# Substitutions in a nanobody against a DUF177 protein

The target is a DUF177 domain-containing protein from Acholeplasmataceae.

Target sequence: MKIETKLLESKTLIDNPIDLNYLINDAADIISLNDVNVKGTIYRKYDEVTFNLTVTLDVVQKCTYTLKPVTYPLTFDTEILFSNDLETYDYVPTDIIDLDEVIFAEILLHKEVNVYHESANPSDFQDPKETHPAFKSLKEKYKD

Starting nanobody, numbered sequentially: EVQLVESGGGLVQAGGSLRLSCVASGITDNSIMMAWYRQPPGNERDWVATIVFRPIRRADSVKGRFTVSRDNAKNTLYLQMNSLEPEDTATYYCWDYNDNIWGQGTLVTVSS

Predicted complex (target, then binder):
């Protein structure tokens, strides 16, 4: 879904299913993204665009050790800012916003770093992706 | 084979600025998520900033002072560091999500 920013109203409501599976080739550990729904509000103020969204889906992800599929639900709220303000922005302003890429990026930031299939043995976990504290820090940012 | 090489570290006075670079060789055009981490002397590796496609996320301790960007034509990830503090002293590492690879690191020392 592409959004032309010049055509946005000051407030736009969305509640839409989206299919992001054409993007999963950019993420090596994702097998599929099922039942993705995006709900929330898009605000436009001058040249700034703010997304206040709730994203829900089921993630099918490779087990870190066995590579077998593991399915889990994911729900998160996110606020995404397109702005020229270097202290606050998540994106610089663009004439066209690709909402699919925006939501896919948010899913990558919120998904589990490591998942484990029931057949995985704890002794097999000698070197997990412990070098993924980006997800840990993001999770701490959004917890209350 | 994918390799990441950081550069731009050095000694800088508190309040100064520094720009780190991470050049990727052999990386595919589809490196969607890259990050900067730092390891202070004698401490664990801490997250600094991440870029996914175009949006960025930053640790609270560096928000407003550091920013991350990349130049896909040069396969280069940047970390712009402003208003440096002695607590920013660390070895800075570049990381690629899909290949789960790290660079060798570049040392930043901030003197008071």

Every structure and binding outcome here is computed, and none has been measured.

## R54A/Y97F

What happens to binding when the nanobody carries R54A/Y97F?

Prediction: It probably deteriorates sharply, and the starting design remains the reference. In CDR2, Arg54 forms a salt bridge with target Glu101; in CDR3, Tyr97 hydrogen-bonds to target Asp29 and Lys111. Neither replacement can supply these bonds, but with no reliable model of the complex, the cause stays uncertain.

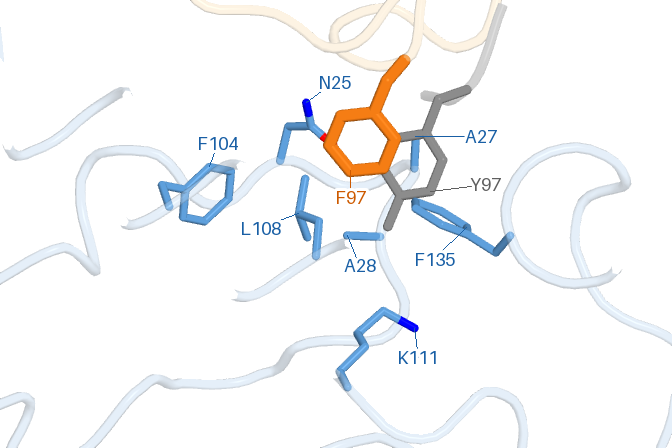
Y97F near target Ala27, Lys111 and Phe135, with the old side chain gray, the new orange and target residues blue. In every panel, a dashed line is a polar contact in that particular model; some don't hold up in repeat predictions, and the text doesn't count them.

## R54G/P55L

Is there any binding penalty from R54G/P55L?

Prediction: None; it is a bonus, and this mutant becomes the reference. Gly54 gives up the salt bridge and only grazes the target. Pro55 touches target Tyr91, whereas Leu55 also reaches Ala105 and Leu109. The added hydrophobic packing plausibly outweighs the lost bridge, though neither substitution is tested alone.

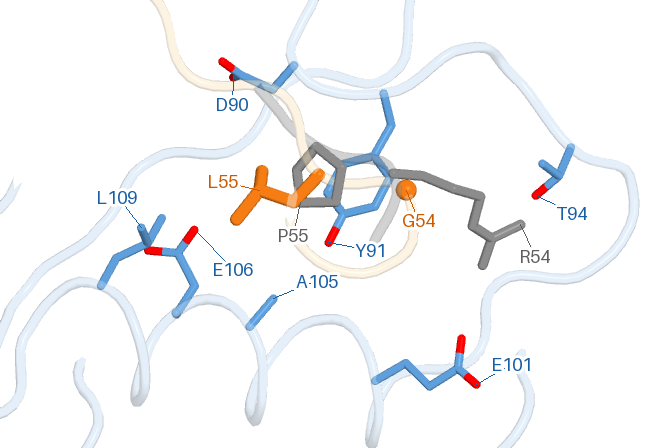
R54G/P55L beside target Tyr91, Glu101, Ala105 and Leu109.

## M33W

Does M33W favour or disfavour binding?

Prediction: It favours binding and is carried forward. In CDR1, Met33 touches target Leu109 and His132; Trp33 lies against Leu108 and Leu109. The nanobody shifts, losing some contacts elsewhere but bringing its Trp102 onto target His132. The broad indole ring probably covers the helical leucines better.

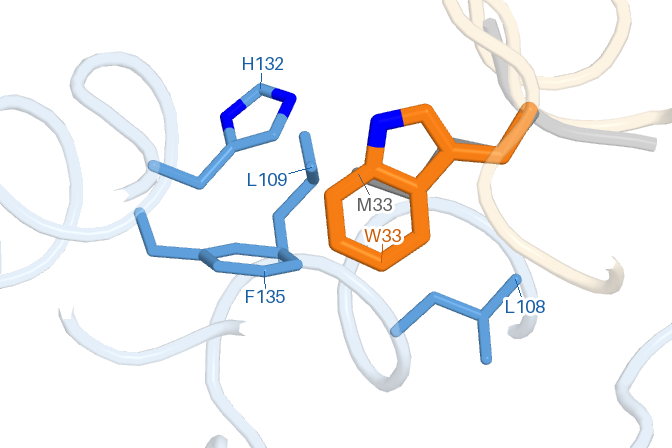
M33W among target Leu108, Leu109, His132 and Phe135.

## V52T/I56M/R58E

Would the V52T/I56M/R58E mutant bind better or worse than the reference?

Prediction: Far worse, with no dependable placement on the target. In the reference's CDR2, Val52 meets target Ala105 and Leu109, Ile56 pairs backbones with Asp90, and Arg58 hydrogen-bonds to the Leu86 backbone. A hydroxyl may suit the nonpolar patch poorly, and glutamate cannot replace arginine as a donor, but the effects are inseparable.

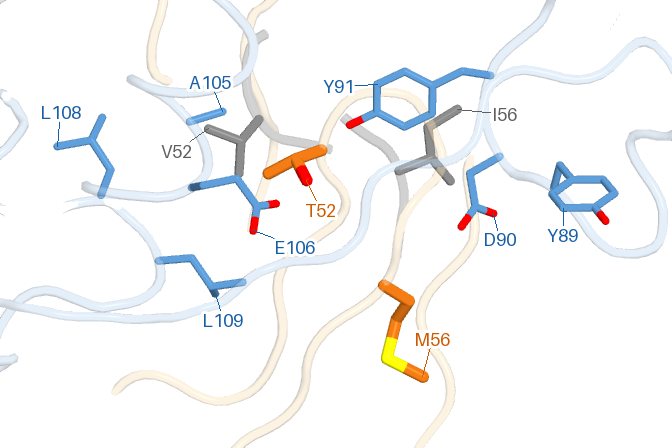
V52T/I56M near target Tyr89, Asp90, Ala105 and Leu109.

## R58P/N98R

What does R58P/N98R do to the strength of the complex?

Prediction: It weakens it greatly. Pro58 loses the bond to target Leu86 and only brushes Tyr89. In CDR3, Asn98 hydrogen-bonds to the backbone of target Asp26 and Ala28, while Arg98 merely rests against Asp26. Losing backbone anchors in two separate places is a likely explanation.

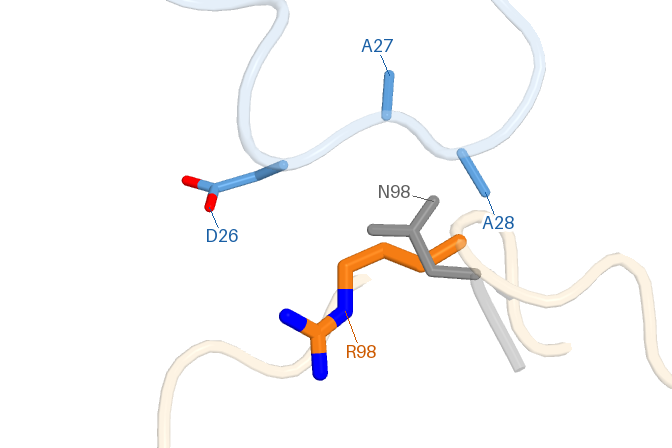
N98R beside target Asp26, Ala27 and Ala28.

## D29E/N98R

Is binding preserved, improved or reduced following D29E/N98R?

Prediction: Reduced. Position 29 in the nanobody's CDR1 makes no lasting contact as either residue. Arg98 now forms a salt bridge with target Asp26, again at the expense of asparagine's backbone bonds. The charge pair seems a poor trade for a compact amide that fits the backbone.

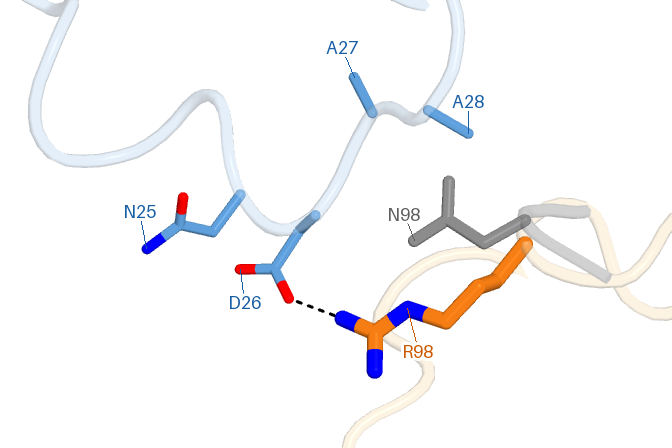
N98R near target Asn25, Asp26 and Ala28.

## I56V/R58W

How does binding respond when the nanobody carries I56V/R58W?

Prediction: It probably deteriorates badly. Trp58 keeps arginine's packing against target Tyr89 but loses the Leu86 bond. The nanobody shifts, and Val56 lacks isoleucine's backbone pairing with target Asp90. Since valine offers the same backbone groups, the bulky tryptophan may be displacing the loop.

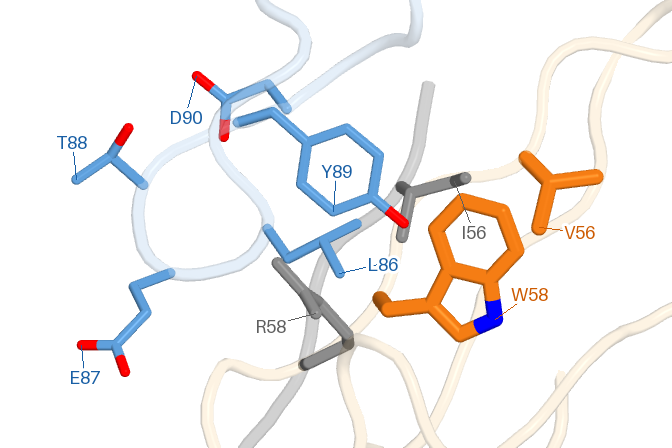
I56V/R58W along target Leu86, Tyr89 and Asp90.

## F53D/R57Y

Does F53D/R57Y carry a binding penalty?

Prediction: Yes, a heavy one, and no convincing complex emerges. In the reference's CDR2, Phe53 lies against target Glu101 and Phe104, and Arg57 forms salt bridges with Asp90 and Glu106. Adding a negative charge and removing a positive one probably both conflict with this acidic surface.

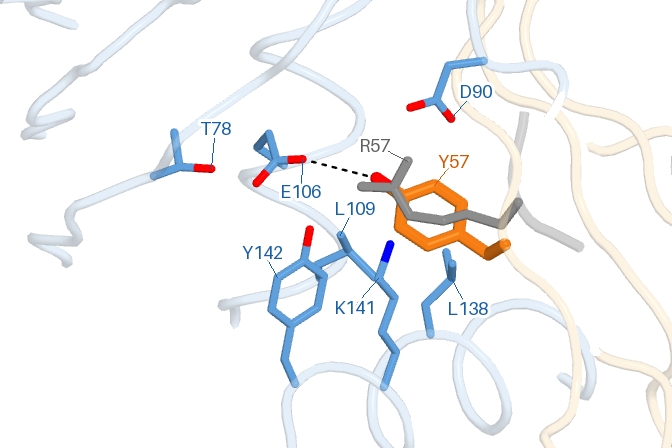
R57Y near target Asp90, Glu106 and Leu109.

## V52I/R57K

Is V52I/R57K favourable or unfavourable for binding?

Prediction: Favourable, making this mutant the reference. Ile52 keeps valine's contacts with target Ala105 and Leu109 and adds Leu108. Lys57 retains the Asp90 salt bridge, gives up Glu106 and lies against Leu109. Together they appear to cover the hydrophobic helix more fully while preserving a useful charge.

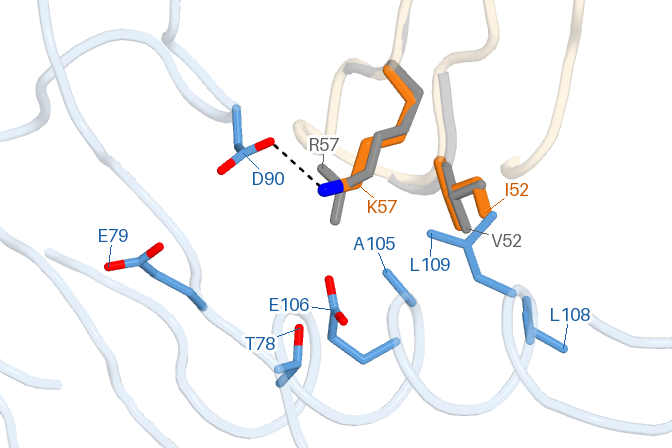
V52I/R57K beside target Asp90, Ala105, Leu108 and Leu109.

## R58E/W95N

Would the R58E/W95N mutant bind better or worse than the reference?

Prediction: Much worse; the model finds no trustworthy arrangement. Glu58 cannot donate Arg58's bond to target Leu86 and brings negative charge to an acidic loop. In CDR3, Trp95 packs against and hydrogen-bonds to target His132, a surface that small asparagine would struggle to cover. Either loss could be responsible.

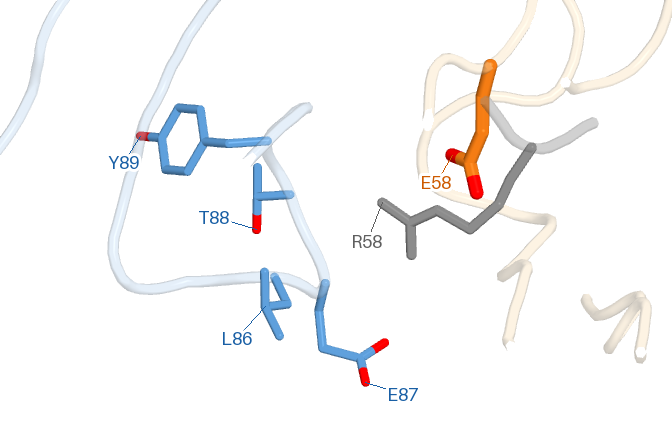
R58E beside target Leu86, Glu87 and Tyr89.

## Y97H

What does Y97H do to the strength of the complex?

Prediction: Nothing notable, so the reference keeps Tyr97. His97 loses tyrosine's bonds to target Asp29 and Lys111 and only skims Phe135. The nanobody's framework may compensate, as Tyr37 gains a bond to target His132 and Trp47 meets Ala134. Tyrosine's bonds thus look dispensable here, so their loss need not explain the R54A/Y97F result.

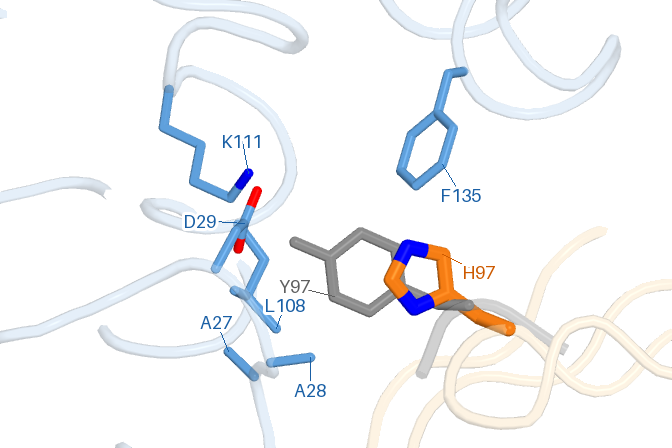
Y97H near target Asp29, Lys111 and Phe135.

## G54E/N98D

Does G54E/N98D preserve, improve or reduce binding?

Prediction: It reduces binding. Glu54 packs against target Tyr91, which glycine hardly reaches. Asp98, however, loses the backbone bonds to target Asp26 and Ala28. A carboxylate lacks asparagine's donor group, and both new charges may be repelled by nearby target acids.

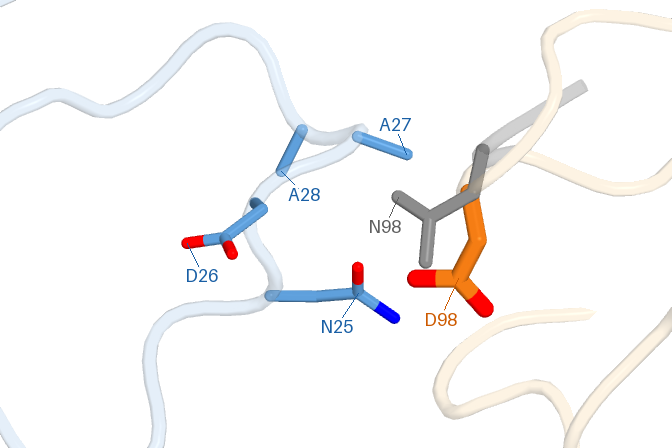
N98D beside target Asn25, Asp26, Ala27 and Ala28.

## F53Y/I56V/I101V

What happens to binding with F53Y/I56V/I101V?

Prediction: It probably improves, and this mutant becomes the reference. Tyr53 keeps phenylalanine's packing against target Glu101 and Phe104 and adds a hydrogen bond to Asp26, plausibly the main gain. Position 101 in the nanobody's CDR3 has no persistent contact before or after. Val56 preserves the contacts with target Tyr89 and Asp90, which points further toward tryptophan as the difficulty in I56V/R58W.

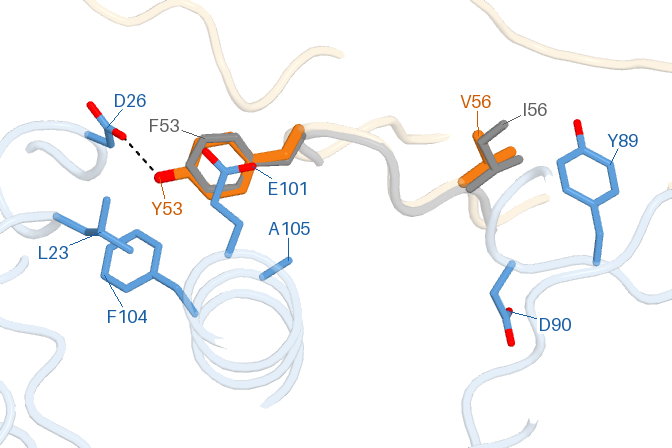
F53Y/I56V near target Asp26, Tyr89, Asp90 and Phe104.

## W33R/Y53F

Is there a binding penalty from W33R/Y53F?

Prediction: Yes, a large one. Trp33 sits against target Leu108 and Phe135, whereas Arg33 scarcely reaches Leu108. Phe53 keeps its contacts with target Glu101 and Phe104 but loses Asp26. Because earlier references accommodate Phe53, the charge replacing a ring at 33 is the likelier cause.

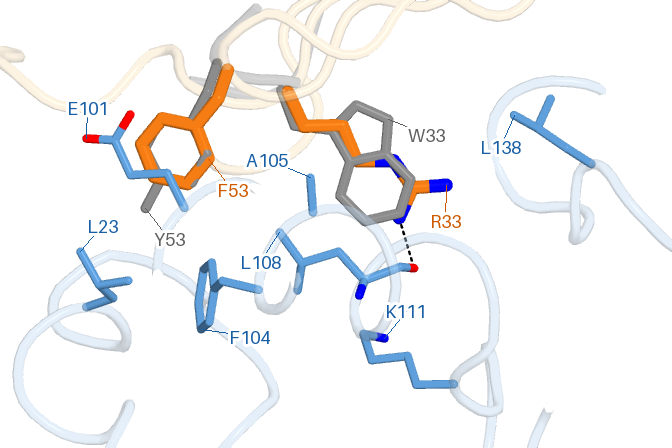
W33R/Y53F near target Glu101, Phe104 and Leu108.

## W33E/I52D

Does W33E/I52D favour or disfavour binding?

Prediction: It strongly disfavours binding, leaving no credible docked structure. Between them, Trp33 and Ile52 cover target Ala105, Leu108, Leu109 and Phe135. Burying carboxylates there would strip them of water with little in return, which probably explains the result.

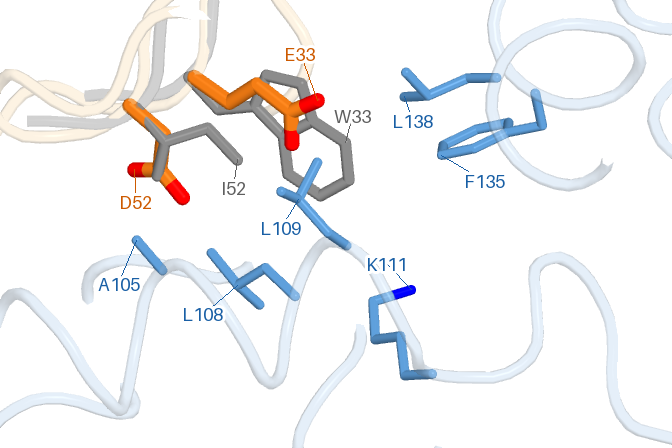
W33E/I52D laid onto the reference's pose, near target Ala105, Leu108, Leu109 and Phe135.

## What the predictions favour

The best design carries M33W/V52I/F53Y/R54G/P55L/I56V/R57K/I101V. It is predicted to bind far better than the start, with a confidently modelled interface.

Final sequence: EVQLVESGGGLVQAGGSLRLSCVASGITDNSIWMAWYRQPPGNERDWVATIIYGLVKRADSVKGRFTVSRDNAKNTLYLQMNSLEPEDTATYYCWDYNDNVWGQGTLVTVSS

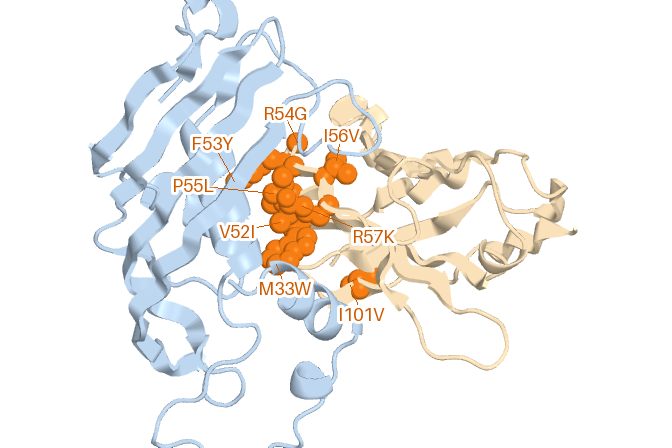
The final complex, with the target pale blue, the nanobody pale orange and side chains that differ from the start as orange spheres.

The predictions favour hydrophobic coverage of target Ala105, Leu108 and Leu109, supplied by the nanobody's Trp33, Ile52 and Leu55. Nearby, Trp95 covers target His132, Ala134 and Phe135.

Around this core, they favour well-placed polar groups. Tyr53 offers a ring to target Phe104 and a hydroxyl to Asp26. A branched residue at nanobody position 56 pairs backbones with target Asp90, and a positive side chain at 57 meets that residue's charge. Arg58 and Asn98 hydrogen-bond to the target's backbone, and every mutant replacing either fares worse, though always with another substitution present. Nanobody position 54 can do without its salt bridge when paired with Leu55, and 97 tolerates histidine.

The predictions argue against charge at nanobody positions 33 and 52, new carboxylates facing the target's acidic patches, and trading backbone hydrogen bonds for bulk or a salt bridge.